# Shaping a minibinder against a Bradyrhizobium AP2 domain-containing protein

Target, an AP2 domain-containing protein from Bradyrhizobium, possibly a single domain of it: MAVRRQDTWYVSFEQKKCDLAKRAFSRATETFRSELEAKEFAKQKLTETQNISAGTLNPHLPKRVISSAQMSQWLEEPTGTDTAP

Starting minibinder, 93 residues: SNYLRKLYIDIFILPLEDGENVFLLVIIIDKNGNETVFAIRVKKKDAKKKARRIIKRIIKERGFSPDAHLEVKEQKMKHGGIELVQVLVLQLN

Computed backbone of the complex, before any changes:
């Protein structure tokens, strides 16, 4: 039985590149070693775009996907909620 | 009236421990932020080719014109040898 591991998270978000017509809309992605770091980044990016999502990357762990519609709910939960027991 | 259709397709290429295979995690994000996610395991040597075929299939299935504007970029992520192929599909209707 495998021990639970902290997953790698991604945050994917739309950003505007400076006035390049061919690149007027671009999507960027960052990865993080924890959910907390991902939430902190997502809070910052939400001030710039509403098209943002997050999720987990390890294919051997339970998959989590946080859509743009779920983003506010995910971010409003207390940061640092531990999975103690 | 004219409006802009857009679709984002992200494909993470996740190396597996065997060194011969990768996991493609495909994330499709429409203009409303709705996501469709699926994953497949492929041989590492075929990863880019398979990713391109997946992108073309998604574009067609989502009803975009073959003349739709595409912006494609690839990058290496900071963690774990993960690569990302991103596609932005734009179409003015």
């Amino acid at each position: 039985m495998a021990v639970r591991r902290q997953d790698t998270w991604y945050v994917s978000f739309e950003q505007k590149k400076c006035d390049l017509a061919k690149r007027a809309f671009s999507r960027a992605t960052e990865t993080f070693r924890s959910e907390l770091e991902a939430k902190e980044f997502a809070k910052q990016k939400l001030t710039e775009t509403q098209n943002i999502s997050a999720g987990t990357l390890n294919p051997h762990l339970p998959k989590r996907v946080i859509s743009s519609a779920q983003m506010s709910q995910w971010l409003e939960e207390p940061t640092g909620t531990d999975t103690a027991p | 009236s004219n409006y802009l259709r857009k679709l984002y397709i992200d494909i993470f290429i996740l190396p597996l421990e065997d060194g011969e295979n990768v996991f493609l995690l495909v994330i499709i994000i429409d203009k409303n932020g709705n996501e469709t996610v699926f994953a497949i395991r492929v041989k590492k040597k075929d990863a880019k080719k398979k990713a391109r075929r997946i992108i073309k299939r998604i574009i067609k299935e989502r009803g975009f014109s073959p003349d739709a504007h595409l912006e494609v970029k690839e990058q290496k992520m900071k963690h774990g040898g993960i690569e990302l192929v991103q596609v932005l599909v734009l179409q003015l209707n």

The site consists mainly of target strands and their adjoining loops. It offers nonpolar surface at Y10, F25, L57, P59 and V65, hydroxyl groups at S12, T29, T31 and S53, and charges at E14, R27, E30 and K63. The binder meets it with five strands and a loop.

All structures and binding outcomes here are computer predictions, not measurements. Each variant is made from the running best, initially the starting design, and compared with it.

## 1. L14M + E35D + L84V

As a result of L14M + E35D + L84V, much predicted affinity is lost. Beforehand, binder L14 on strand 1 rests on target L57, and binder L84 on strand 5 rests on target T29. Binder E35 on strand 3 hydrogen-bonds to target S53. Aspartate and valine are shorter and may fall short of these partners, but the variant cannot be placed reliably on the target, so the cause stays open. The starting design is kept.

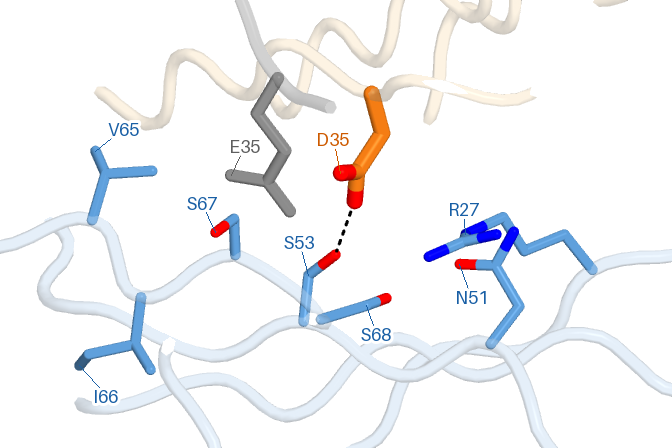
E35D near target S53, V65 and S67, with the old side chain gray, the new one orange and target residues blue. These views use one predicted model apiece and draw its polar contacts as dashes; some don't hold up in repeat predictions, and the text doesn't count them.

## 2. Y8M + F12T + L88A

When Y8M + F12T + L88A goes into the binder, predicted affinity falls steeply. On strand 1, binder Y8 had hydrogen-bonded to target E14 and leaned on R27, while binder F12 covered target Y10, T29 and L57. Binder L88 on strand 5 had met target F25. No dependable binding arrangement emerges. Losing two rings and most of a leucine plausibly strips away too much packing surface, and the variant is discarded.

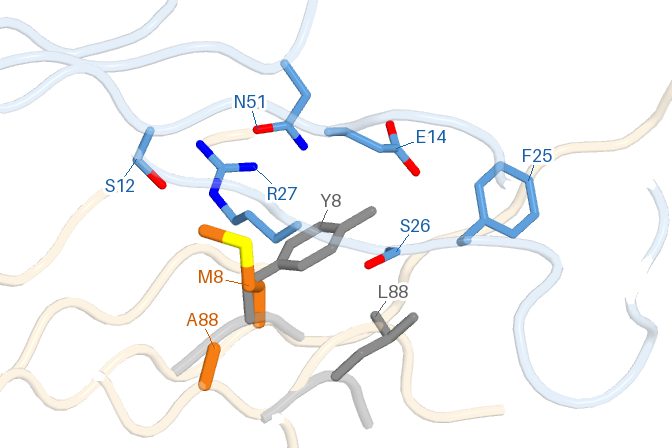
Y8M and L88A, laid onto the earlier design's pose, near target E14, F25 and R27.

## 3. Q75L

The strand 4 replacement Q75L is predicted to weaken binding. Binder Q75 grazes target T29, whereas leucine grazes target L57, and the binder shifts position. Binder Y3, R5 and L16 find new contacts, but the salt bridge from binder K6 to target E14 and the hydrogen bond from binder H79 to target T31 disappear. The trade appears unfavorable, and glutamine stays.

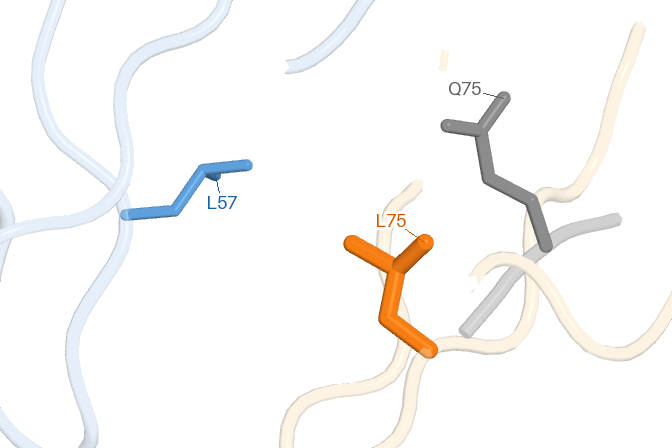
Q75L near target L57, with the old binder laid onto the new pose.

## 4. D10L

If the binder takes on D10L, its predicted engagement with the target is greatly enhanced. Binder D10 on strand 1 hydrogen-bonds to target S12. Leucine gives up that bond and only brushes target S12, R27 and T29, while binder Q86 now lies against target R27.

Such light contacts hardly explain the gain. One possibility is that enclosing a carboxylate costs more in lost hydration than one hydrogen bond repays, a penalty leucine avoids. This variant becomes the running best.

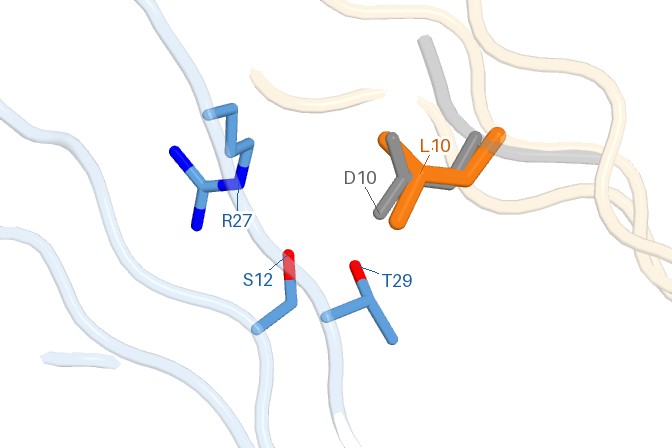
D10L beside target S12, R27 and T29.

## 5. L10H + I27F + M77Y

As a result of L10H + I27F + M77Y, predicted affinity drops sharply. Binder H10 hydrogen-bonds to target T29, and binder F27 on strand 2 keeps isoleucine's contact with target Y10. In the loop, binder M77 had stretched across target T29, E30 and T31; tyrosine touches T31 and bonds to the T29 backbone.

The binder moves, losing its Y8 bond to target E14 and its V37 contact with target V65. The three rings may fit poorly together, and none is kept.

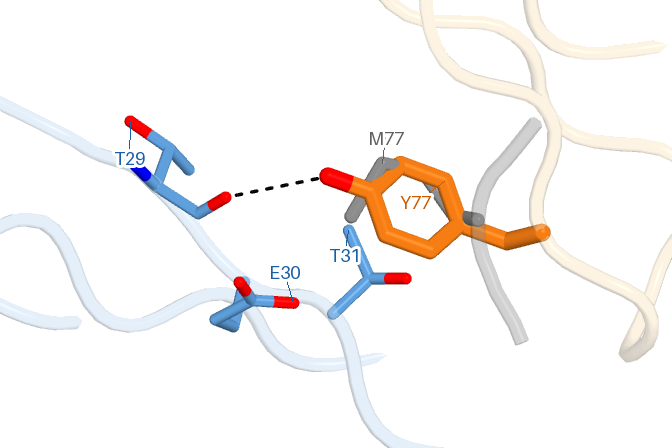
M77Y near target T29, E30 and T31, with the old binder laid onto the new pose.

## 6. I27L + M77K + Q86E

With I27L + M77K + Q86E in the binder, predicted affinity falls a long way. Binder L27 still meets target Y10, and binder K77 gains a salt bridge with target E30. On strand 5, however, binder Q86 had lain against target R27 and bonded to its backbone, whereas glutamate bonds to target T29 instead. Unlike an amide, a carboxylate cannot donate a hydrogen bond, which may matter here. Binder Y8 also loses its bond to target E14. The running best is unchanged.

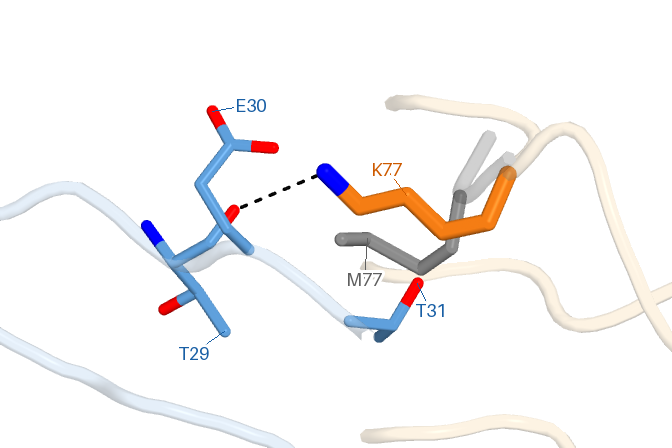
M77K beside target T29, E30 and T31.

## 7. L10D + E20K + E74P

The combination L10D + E20K + E74P weakens predicted binding. Binder positions 20, in a loop, and 74, on strand 4, make no lasting target contact before or after. The restored D10 bonds to target T29, while binder K6 and Y8 lose their polar links to target E14. This agrees with a preference for leucine at position 10, although proline could also disturb its strand. L10 is retained.

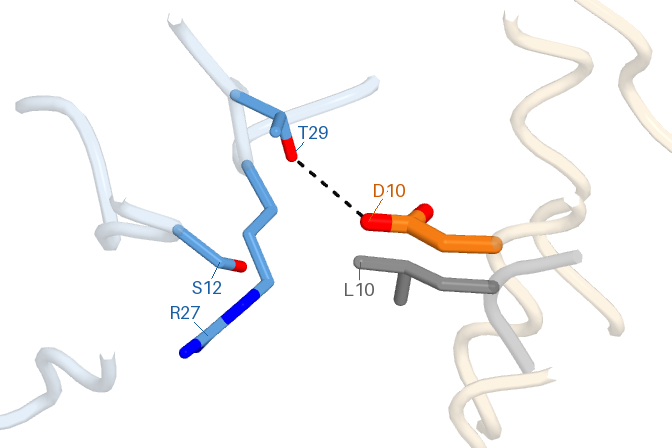
L10D beside target S12, R27 and T29.

## 8. L10Y + F23L + K73Q

If the binder takes on L10Y + F23L + K73Q, its engagement will likely be severely impaired. Binder Y10 hydrogen-bonds to target S12 and R27, and binder L23 on strand 2 keeps phenylalanine's contact with target P59. On strand 4, binder position 73 exchanges a bond to the target R27 backbone for contact with target F25. Both polar links to target E14 vanish again.

The variant is set aside. Histidine, aspartate and tyrosine all form hydrogen bonds at position 10 without improving on leucine, though only aspartate has been compared with it in isolation.

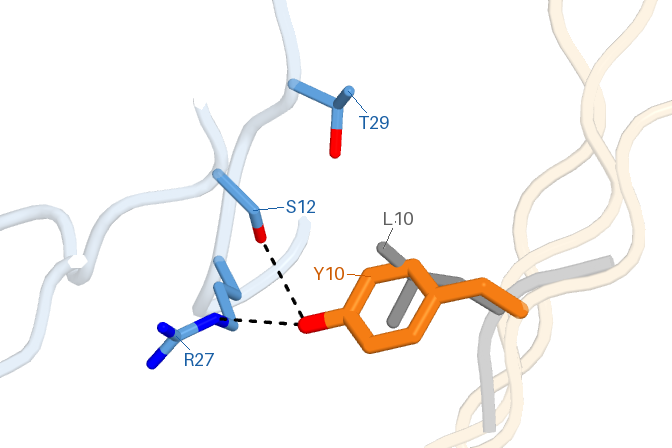
L10Y beside target S12, R27 and T29.

## 9. I82M

As a result of I82M, predicted affinity is lost. Binder I82, in a loop, just reaches target T8 and L57. Methionine settles more fully on L57, as does binder L25. The added contacts do not explain the decline; ordering a more flexible side chain may carry a cost. Isoleucine stays.

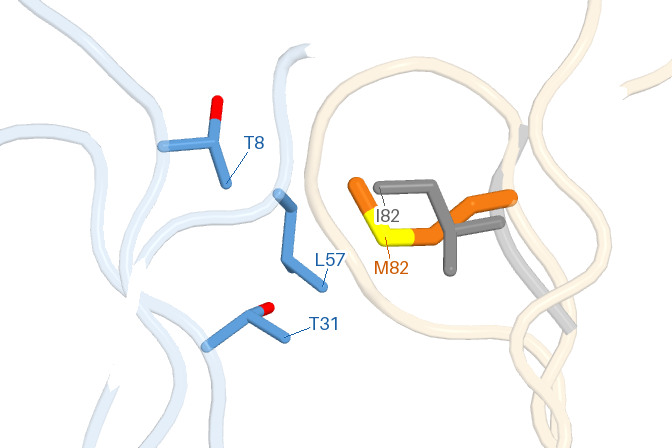
I82M near target T8, T31 and L57.

## 10. L25R + A39Q + D67K

When L25R + A39Q + D67K goes into the binder, predicted affinity rises. On strand 2, binder R25 preserves leucine's contact with target K63 and adds a hydrogen bond to the target T56 backbone. Arginine can do both because its long hydrocarbon stem ends in hydrogen-bond donors. Binder Q39 on strand 3 now skims target K63, while loop position 67 remains out of contact.

Binder L14 and L16 also settle on target P59, and binder E17 on target H60. A closer fit to this target loop may explain the gain, but no replacement is tested alone. All three enter the running best.

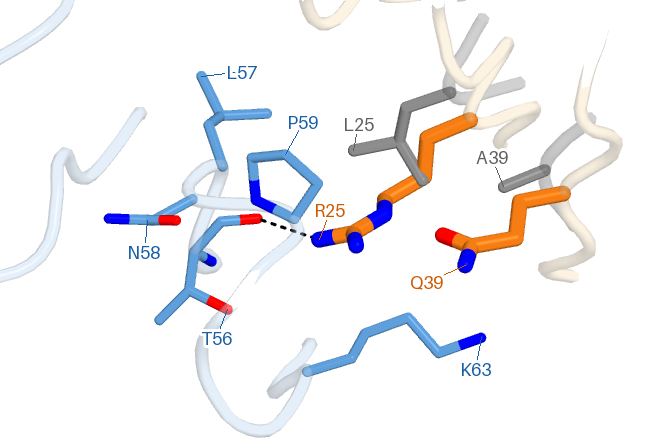
L25R and A39Q near target T56, P59 and K63.

## 11. H69Y

H69Y, on binder strand 4, leaves predicted binding about as it is. Neither ring holds a persistent contact with the target, which probably explains the indifference. Binder K73 picks up contact with target F25 to no clear benefit, and H69 is kept.

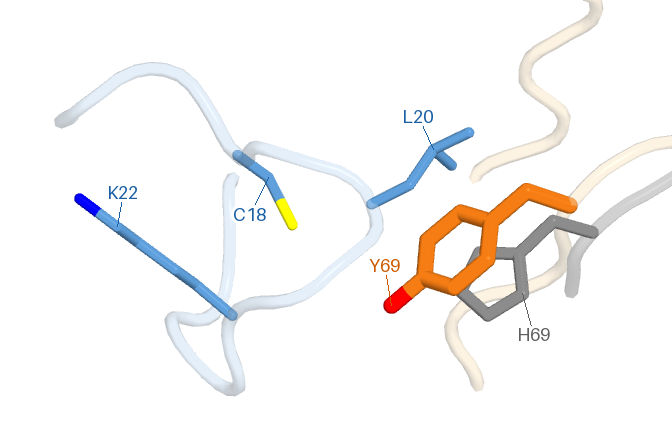
H69Y with target C18, L20 and K22.

## 12. L14S + L16S + E35Y

If the binder takes on L14S + L16S + E35Y, its engagement will likely be greatly impaired. Binder L14 had covered target L57 and P59, and binder L16, in the following loop, had covered P59. Of the small, polar serines, only S14 retains even a faint contact, with target L57. Binder Y35 loses glutamate's hold on target S53 and S67. Two parts of the interface thin out at once, so either could be responsible. The variant is dropped.

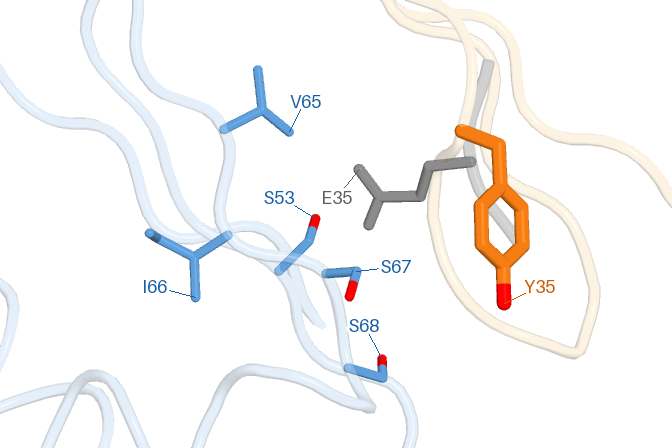
E35Y near target S53, V65 and S67.

## 13. E61K

As a result of E61K, predicted affinity is neither appreciably gained nor lost. Position 61 lies on the binder's helix, away from the target, where even a charge reversal seems to matter little. The running best keeps E61.

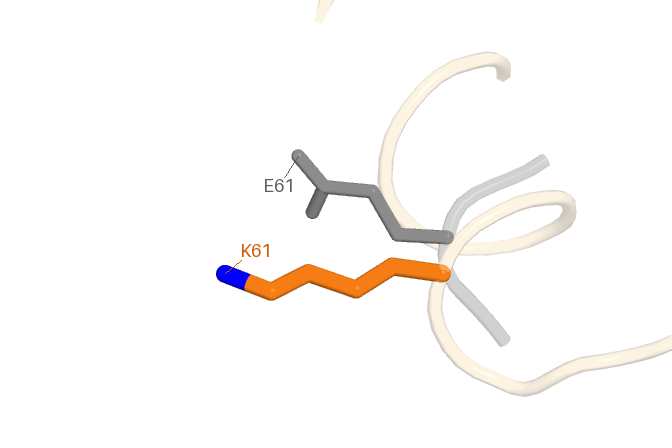
E61K, with no target residue close enough to be drawn.

## 14. E35K

When E35K goes into the binder, predicted affinity falls sharply. Lysine lies along target S53, V65 and S67 and hydrogen-bonds to target Y10 and the backbones of A54 and I66. Yet glutamate's bond to target S53 is gone, as is binder E17's contact with target H60.

More contacts therefore need not mean a better design. The site may want a hydrogen-bond acceptor with glutamate's charge and reach, an inference consistent with the aspartate and tyrosine variants. E35 stays.

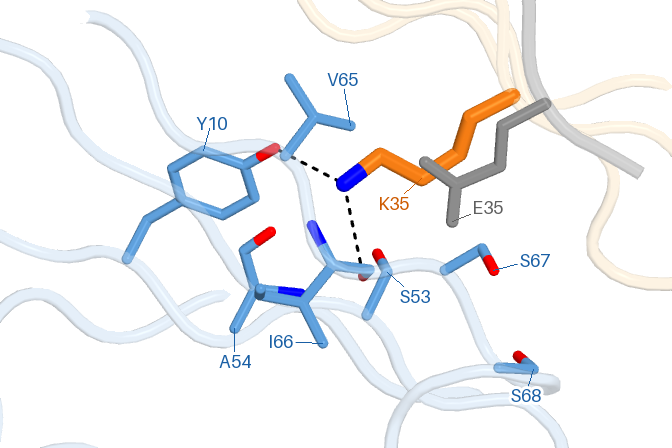
E35K among target Y10, S53, A54, V65, I66 and S67.

## 15. M77H

The loop replacement M77H weakens predicted binding. Histidine touches and hydrogen-bonds to target T31 but gives up methionine's packing on target T29 and E30. The tyrosine and lysine variants also traded that packing for polar bonds, suggesting that a flexible, nonpolar chain best follows this stretch of target strand. M77 is retained.

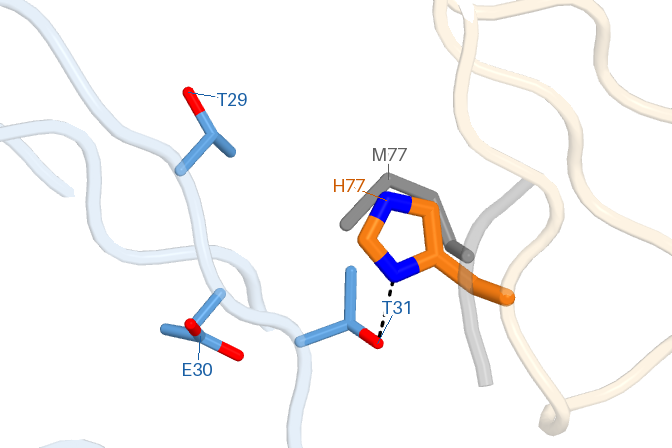
M77H beside target T29, E30 and T31.

## 16. V37E + Q75R + K78Y

If the binder takes on V37E + Q75R + K78Y, its engagement will likely be badly impaired. On strand 3, binder position 37 trades packing on target V65 for a salt bridge with target K63. Binder R75 keeps glutamine's bond to the target T29 backbone and pairs with target E30. That pairing had belonged to binder loop residue K78, whose tyrosine replacement only grazes target T31.

Binder L14 and L16 leave target P59, and binder R25 sits near the like charge of target K63. The new salt bridges seem unable to repay these changes, and the variant is not adopted.

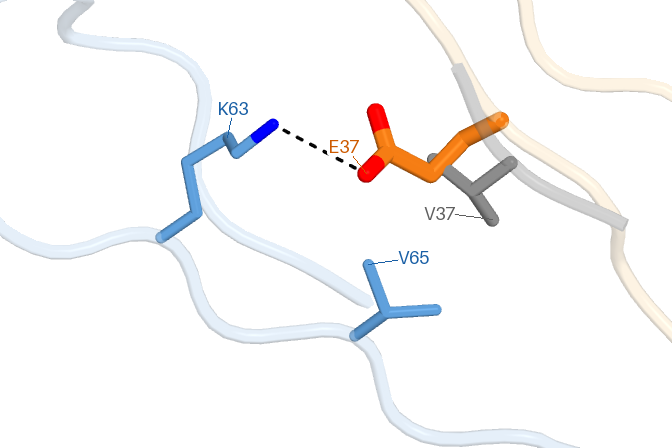
V37E near target K63 and V65.

## What the target wants from a binder

The best design carries D10L + L25R + A39Q + D67K and is predicted to bind far better than the start, through a confidently modelled interface.

Final sequence: SNYLRKLYILIFILPLEDGENVFLRVIIIDKNGNETVFQIRVKKKDAKKKARRIIKRIIKERGFSPKAHLEVKEQKMKHGGIELVQVLVLQLN

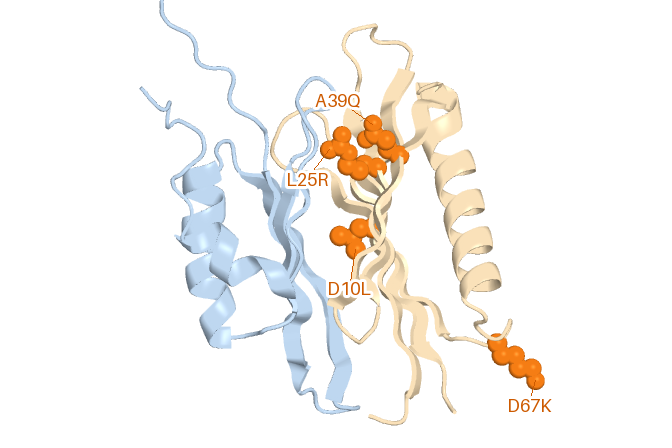
The final complex, with the target pale blue, the binder pale orange and the side chains that differ from the start as orange spheres.

The predictions favor nonpolar packing supported by well-placed polar groups. Single replacements give the clearest evidence: binder position 10 prefers leucine to aspartate beside target S12, position 35 prefers glutamate to lysine at target S53, and position 77 prefers methionine to histidine across target T29 to T31. Binder Q75 and I82 also outperform their tested single replacements.

Support for the rest comes from contacts and combined replacements. Hydrophobic binder residues F12, L14, L16, F23 and I27 cover target Y10, L57 and P59, while binder V37 meets target V65 and binder L84 meets target T29. Binder K6 and Y8 hold target E14, and binder K78 and H79 hold target E30 and T31. Binder R25 and Q86 offer hydrogen-bond donors suited to the target backbone at T56 and R27.

The predictions disfavor shrinking the hydrophobic side chains, losing the links to target E14, and exchanging established packing for an extra hydrogen bond or salt bridge. The replacements tried at binder positions 61 and 69, outside the interface, make little predicted difference.